The target was subunit B of the Na(+)-translocating NADH-quinone reductase from Paraglaciecola, or possibly one domain of it. The binding site spanned strands, nearby loops and part of a helix, and the binder was a 120-residue nanobody.

Target sequence: MFTYELQSVTTQKPDIEVVTVESHEMSLYILRLTIASRKGVVFDKQTKRPAVFRSTEHIREVLSECNVAYAELIHLSPYDEMIGNGKSERAMVLPLFI

Starting nanobody: QVQLVESGGALVQPGGSLRLSCAASGFISSSDFMSWYRQAPGKEREWVAAISGRSGSTSYEDSVKGRFTISRDDARNTVYLQMNSLKPEDTAVYYCARTRNPLFGGDIYWGQGTQVTVSS

The predicted pose of the binder on its target:
């Protein structure tokens, strides 16, 4: 699995095929990008952990100068995770633009 | 103003193949993504595939991965979708789209669509 350093993304402004925003409880978002057919998590170099965003608007600002082909929001419910429901690993995938 | 015209839609049997074309009237920048979407009756328009102008990298929605191939010919200003192993579930109007930055809205330019029907 690839990682993408947050500052490098904002500086290099790559073409992004898919933006995948993972929504977790308490309005915490994890950002995954598919760049050159390689899916990876956006990583914060200073904390050495996945970058955490508090809103989709912040994600839009961060990616504002990148070309993006498609964006999606994925919700993972705690209930689905607890029972291992096969239909729910990506229980809801919604377009994140328009 | 860019105009996109799709062609190649037809009635085919399950397991068949089709190749869709999307001709652009204006220059397709290397910085633009070209995409295919589809809309089945009673459903919302869904993203199917995209191809980057700079890298040529491709991405596909899971249900078509391994069966559909997007490509582009910049000299002819044309984007293609090769569809193999077609299933009844693939029945839809297929739209070509040019996208630049959809995260800010309004940067998706649509063609008029071409009908694909997969039926016995």
């Amino acid at each position: 699995m690839f990682t993408y350093e947050l500052q490098s993304v904002t500086t290099q402004k790559p073409d992004i095929e898919v933006v995948t925003v993972e929504s977790h409880e308490m309005s915490l978002y994890i950002l995954r990008l598919t760049i050159a057919s390689r899916k990876g998590v956006v990583f914060d170099k200073q904390t050495k952990r996945p970058a955490v965003f508090r809103s989709t608007e912040h994600i839009r600002e961060v990616l504002s100068e990148c070309n993006v082909a498609y964006a999606e929001l994925i919700h993972l419910s705690p209930y689905d995770e607890m029972i291992g429901n096969g239909k729910s690993e990506r229980a809801m995938v919604l377009p994140l633009f328009i | 103003q860019v105009q996109l015209v799709e062609s190649g839609g037809a009635l085919v049997q399950p397991g068949g193949s089709l190749r869709l074309s999307c001709a652009a009237s204006g220059f397709i920048s290397s910085s633009d993504f070209m995409s295919w979407y589809r809309q089945a009756p009673g459903k919302e328009r869904e993203w199917v595939a995209a191809i980057s102008g700079r890298s040529g990298s491709t991405s596909y929605e899971d249900s078509v991965k391994g069966r559909f191939t997007i490509s582009r010919d910049d000299a002819r200003n044309t984007v293609y979708l090769q569809m193999n192993s077609l299933k009844p579930e693939d029945t839809a109007v297929y739209y070509c789209a040019r996208t630049r930055n959809p995260l800010f809205g309004g940067d998706i330019y649509w063609g008029q669509g071409t009908q694909v029907t997969v039926s016995s």

All structures and binding effects here were computed, not measured. Numbering runs sequentially along each chain, rather than by an antibody scheme. A script made each mutant from the best design so far, called the parent sequence.

S57I replaced Ser57 in the nanobody's CDR2 loop, which rested against target Ala36. The mutant was predicted to be a far weaker binder than the parent sequence. It could not be placed reliably on the target, perhaps because bulky, branched isoleucine did not fit where serine had.

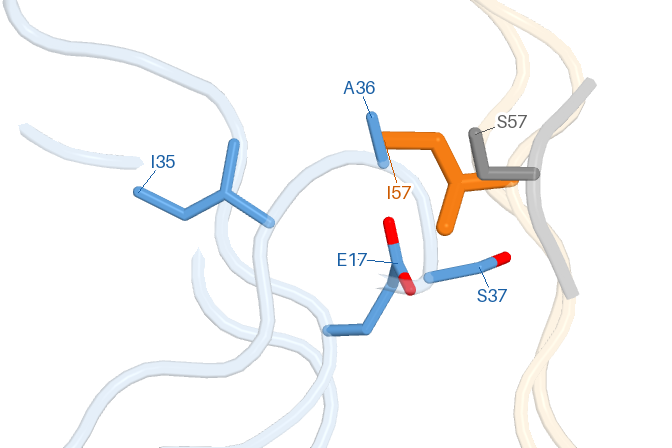
S57I overlaid on the parent's pose, with the old side chain gray, the new one orange, and target Glu17, Ala36 and Ser37 blue. These views use one predicted model apiece and draw its polar contacts as dashes; a bond that most other predictions lack is treated as absent in the text.

S31T altered a CDR1 serine whose backbone hydrogen-bonded to target Asn67. As far as predicted binding went, the change was neutral, and it was not kept. Threonine made the same bond, which presumably depended little on the side chain.

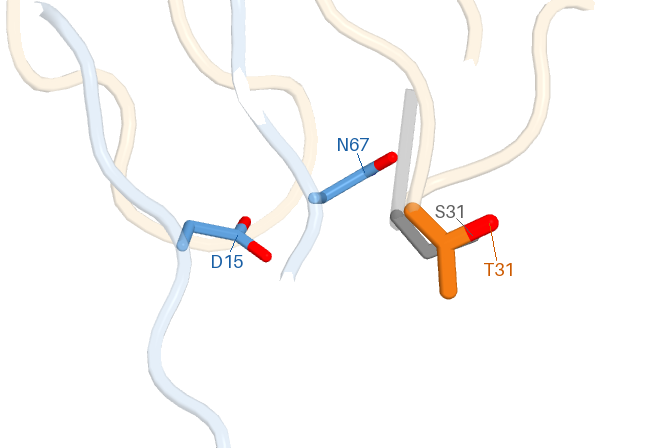
S31T beside target Asp15 and Asn67.

S52T added a methyl group to CDR2's Ser52, which grazed target Asp15. The prediction marked it as strongly affinity-reducing. No dependable binding arrangement emerged, and the faint original contact did not explain so large a loss.

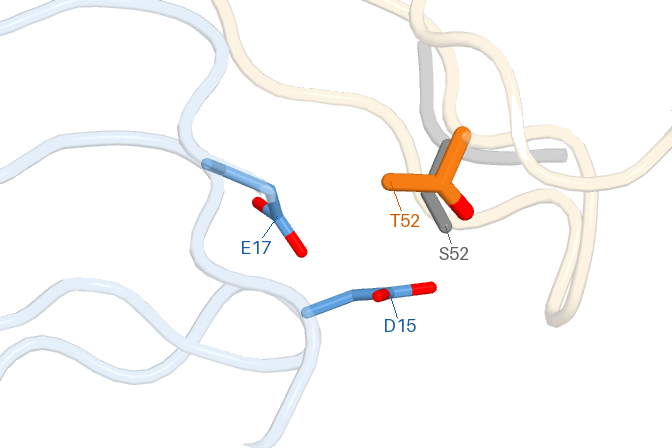
S52T near target Asp15 and Glu17.

F104S removed a CDR3 aromatic ring that lay against target Arg60 and Ser64. The computed call was no real difference, so Phe104 stayed. Serine hardly reached either residue, suggesting that the ring's packing contributed little.

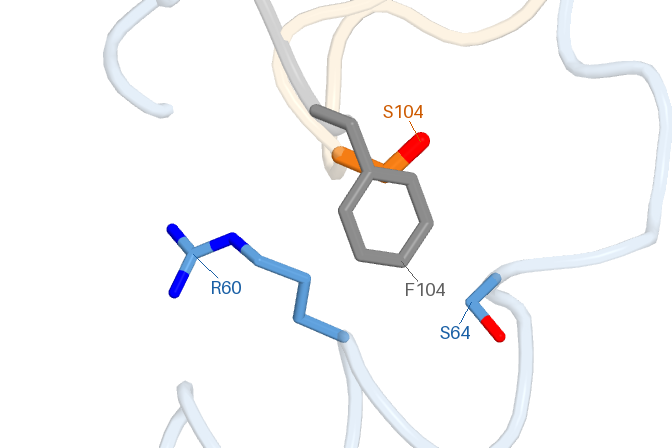
F104S with target Arg60 and Ser64.

F33Y added a hydroxyl to CDR1's Phe33, which nestled against two target segments, Asp15 to Glu17 and Asn67 to Ala69. The change greatly weakened the modelled interaction. The mutant had no convincing pose, possibly because the closely surrounded ring left no room for an extra polar group.

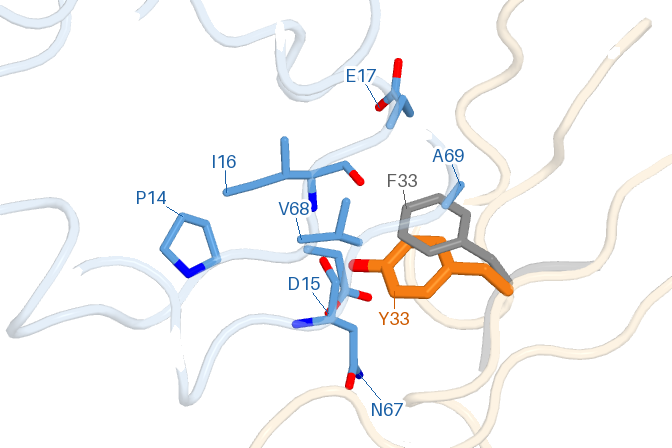
F33Y overlaid on the parent's pose, among target Pro14 to Glu17 and Asn67 to Ala69.

F33N swapped the same ring for a small amide. Following this change, the nanobody was expected to bind far less tightly. Again there was no reliable pose. Together, the two mutants suggested that this spot needed both the size and the nonpolar character of phenylalanine.

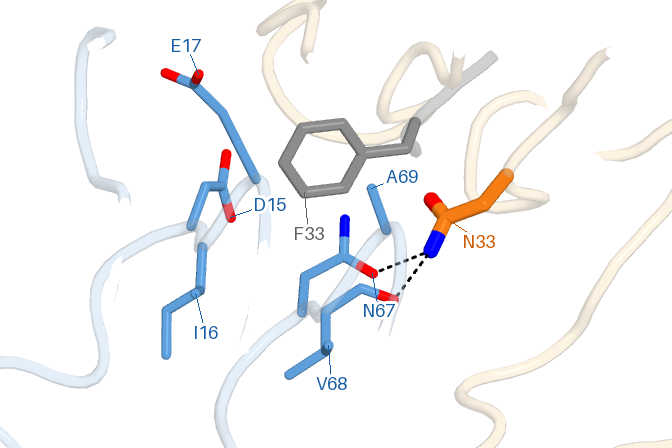
F33N among target Asp15 to Glu17 and Asn67 to Ala69.

T99Y put a large ring at CDR3's Thr99, which lightly brushed target Val68 and Ala69. This produced a much weaker predicted binder. Its placement was uncertain, and tyrosine was probably too big for the space.

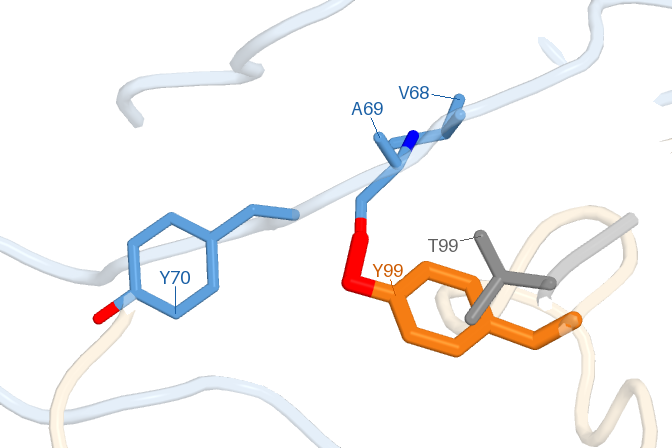
T99Y beside target Val68, Ala69 and Tyr70.

G105P replaced a CDR3 glycine that had no lasting contact with the target. For computed binding, it was beneficial, and it joined the parent sequence. Pro105 only skimmed target Leu96 and Phe97, but binder Thr99 now packed against target Ala69, and binder Arg100 hydrogen-bonded to the backbone of target Ser64. Binder Ser57 lost its contact with target Ala36. Proline restricts a backbone that glycine leaves flexible, so it may have held the loop in a useful shape.

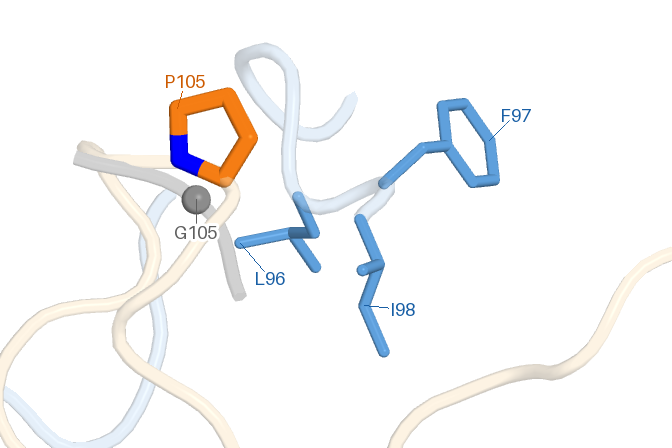
G105P near target Leu96, Phe97 and Ile98.

L103V shortened CDR3's Leu103, which sat against target Arg60, Leu63, Ala71 and Leu94 and hydrogen-bonded to that arginine through its backbone. The change was computed to reduce affinity sharply. No trustworthy complex formed. Valine is also hydrophobic, but it branches closer to the backbone and likely could not reach across this patch.

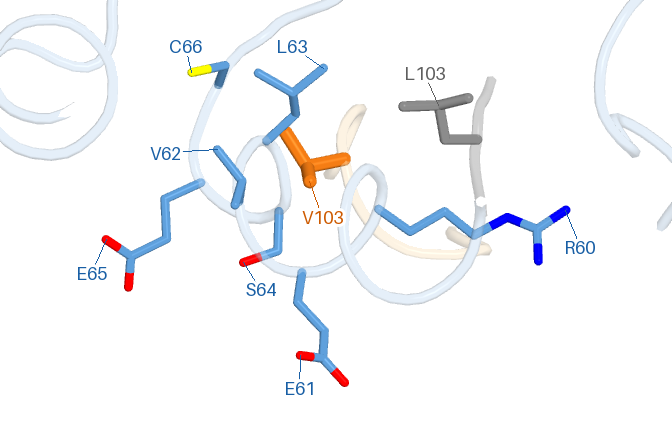
L103V overlaid on the parent's pose, alongside target Arg60 to Cys66.

D32K reversed the charge of CDR1's Asp32, which just reached target Asn67. The predicted verdict was worse binding. Lysine kept the same slight contact, and binder Ile108 gained one with target Phe97, so the contacts did not account for the decline.

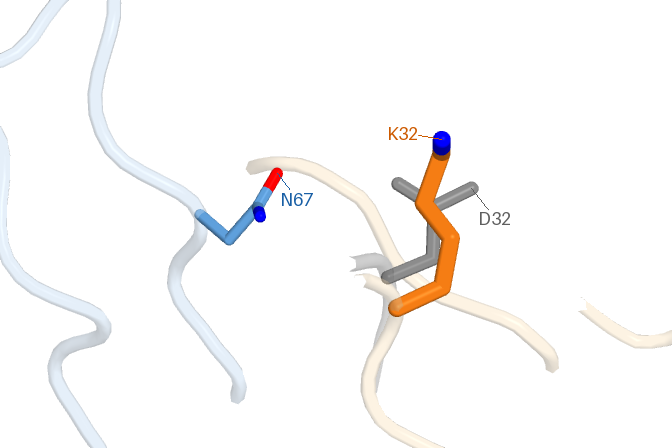
D32K next to target Asn67.

R100Y replaced CDR3's Arg100, which bonded to the backbone of target Ser64 and paired backbone to backbone with target Val68. In the model, this severely weakened the interaction. The mutant found no clear position, perhaps because a rigid ring could not reproduce arginine's long, flexible reach as a hydrogen-bond donor.

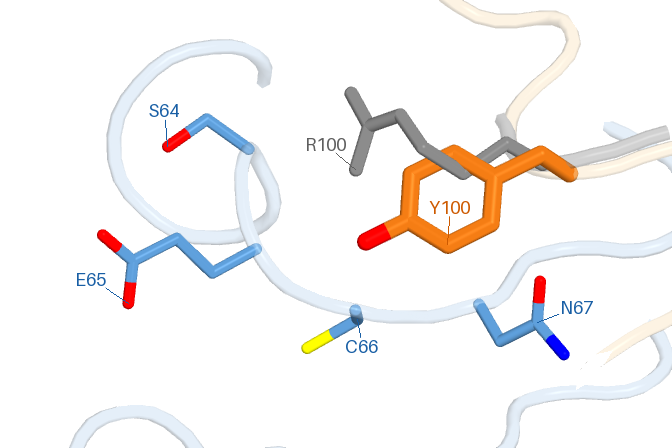
R100Y with target Ser64 to Asn67.

T99V exchanged a hydroxyl for a methyl on binder Thr99, now resting on target Ala69. Afterward, the nanobody was expected to bind more tightly, and the change was carried forward with G105P. Val99 kept the contact, while binder Arg100 gained a hydrogen bond to the backbone of target Cys66. Unlike tyrosine, valine preserved threonine's shape, and its nonpolar surface probably suited the alanine's methyl group better.

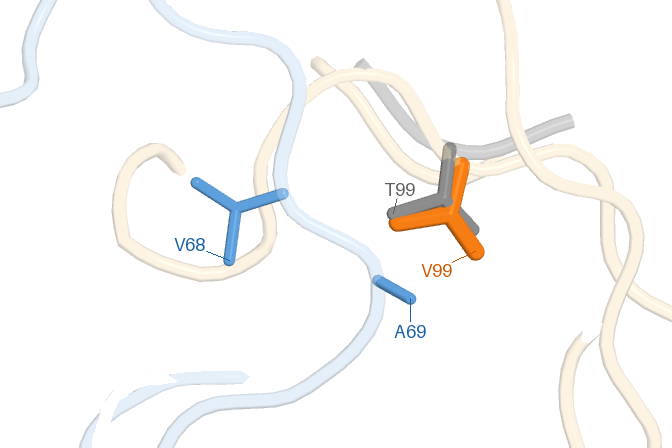
T99V beside target Val68 and Ala69.

S35V changed CDR1's Ser35, which made only glancing contact with target Ala69. The resulting binder was predicted to be neither stronger nor weaker, and it was set aside. Valine did pack against that alanine. Binder Tyr37 also bonded to the alanine's backbone and met target Tyr70, while binder Glu44 reached target Pro95. These added contacts brought no evident advantage.

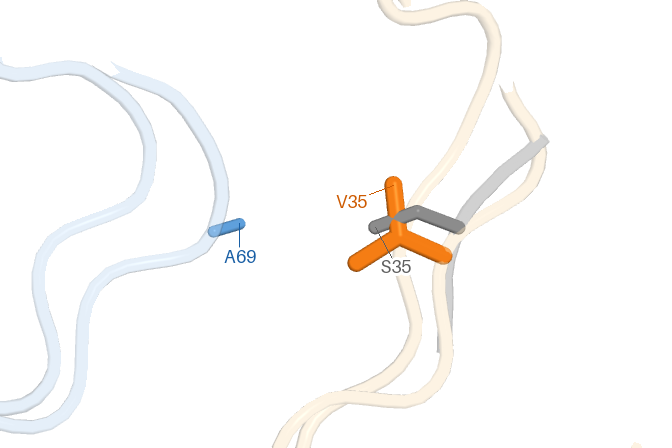
S35V next to target Ala69.

S59K placed a positive charge at CDR2's Ser59, which leaned on target Glu17. For modelled binding, the change was highly detrimental. It left no credible pose. Lysine beside glutamate might suggest a salt bridge, but the long side chain may have had no room where serine already touched the target.

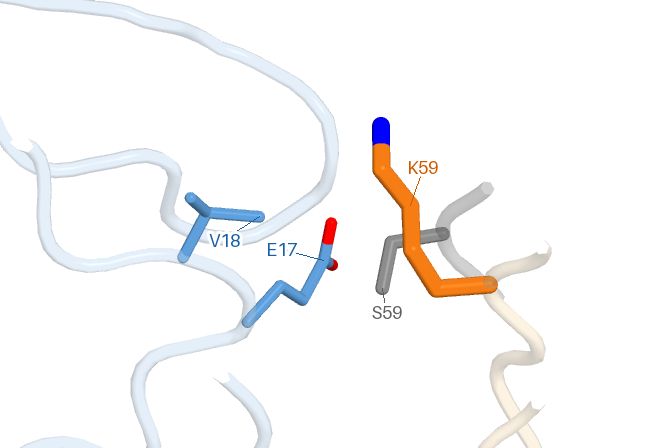
S59K near target Glu17 and Val18.

L103K introduced a charge at binder Leu103, which now contacted target Arg60, Leu63, Ala71 and Leu96 and retained its backbone bond to the arginine. It registered as a large loss of predicted affinity. The nanobody could not be positioned with confidence, plausibly because lysine brought a positive charge into a greasy patch beside an arginine. With the valine result, this pointed to a need for both reach and hydrophobicity.

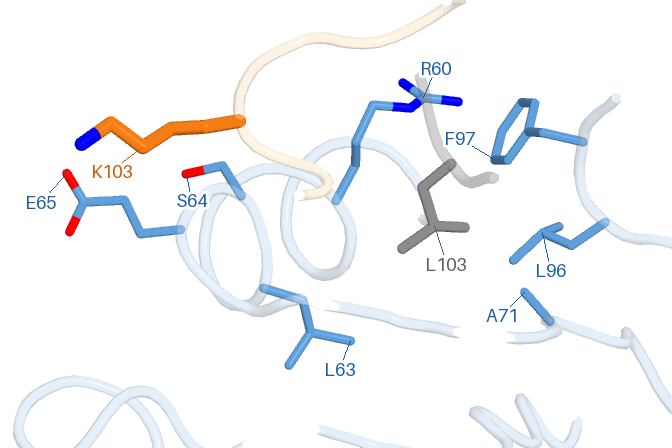
L103K overlaid on the parent's pose, with target Arg60, Leu63, Ala71 and Leu96.

P102A removed the ring of CDR3's Pro102, which lay along target Val68, Ala69 and Tyr70. The computed call was better binding, and the mutant became the parent sequence. Ala102 still packed against target Val68 and Tyr70 and added a backbone-to-backbone hydrogen bond with that valine. Proline lacks the backbone NH needed to donate such a bond, which likely explained some of the gain. Elsewhere, binder Tyr37 bonded to the backbone of target Ala69, binder Ser52 bonded to target Asp15, and binder Leu103 reached target Val19, although binder Arg100 lost its bond to target Cys66.

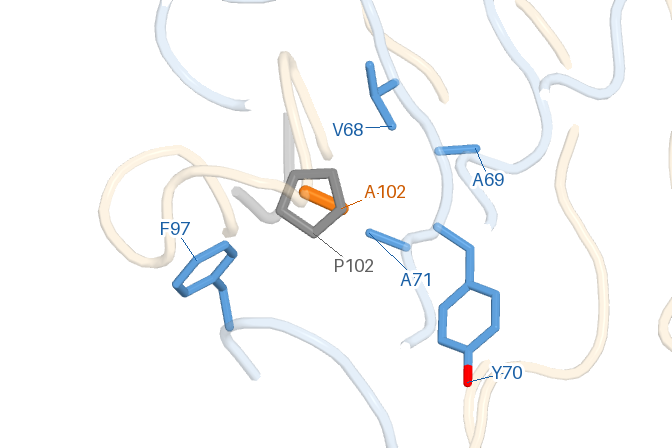
P102A alongside target Val68 to Ala71 and Phe97.

S52T was tried again, now that binder Ser52 hydrogen-bonded to target Asp15. It weakened the predicted interaction, though less drastically than before, and was dropped. Threonine kept the bond, so the contacts offered no explanation. Its extra methyl may have been awkward in both backgrounds.

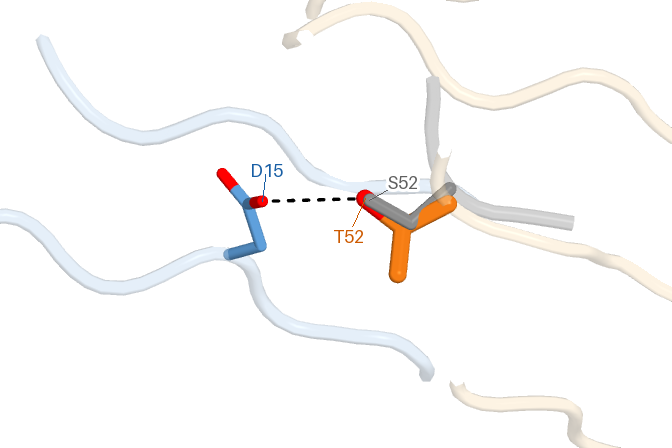
S52T next to target Asp15.

The best design combined G105P, T99V and P102A, all in CDR3. It was predicted to bind far better than the starting nanobody, with a confidently modelled interface.

Final sequence: QVQLVESGGALVQPGGSLRLSCAASGFISSSDFMSWYRQAPGKEREWVAAISGRSGSTSYEDSVKGRFTISRDDARNTVYLQMNSLKPEDTAVYYCARVRNALFPGDIYWGQGTQVTVSS

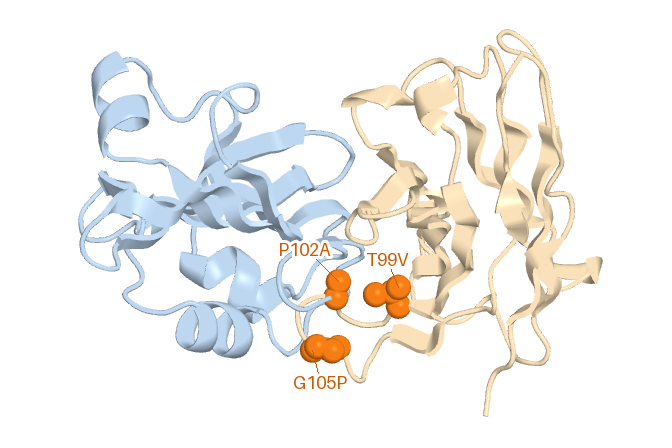
The final complex, with the target pale blue, the binder pale orange, and the side chains changed by T99V, P102A and G105P as orange spheres.

For this target, the predictions favored a CDR3 that hydrogen-bonded to the target backbone between Leu63 and Val68. On the binder, that meant Arg100, Asn101 and a residue with a free backbone NH at 102, such as alanine. Around them, the preferred side chains were a compact, nonpolar valine at 99, a leucine at 103 to reach the patch around target Leu63 and Ala71, and a proline at 105 that probably steadied the loop.

Outside CDR3, they favored binder Phe33 spanning the two target segments and small serines at binder positions 52, 57 and 59. Binder Arg54 formed a salt bridge with target Asp15, and binder Trp47 covered target Val18 and Tyr70, though neither was varied. Binder positions 31, 35 and 104 tolerated the substitutions tried. The changes to avoid were extra bulk at the CDR2 serines, tyrosine at 99 or 100, lysine at 32, a more polar residue at 33, and a shorter or charged side chain at 103.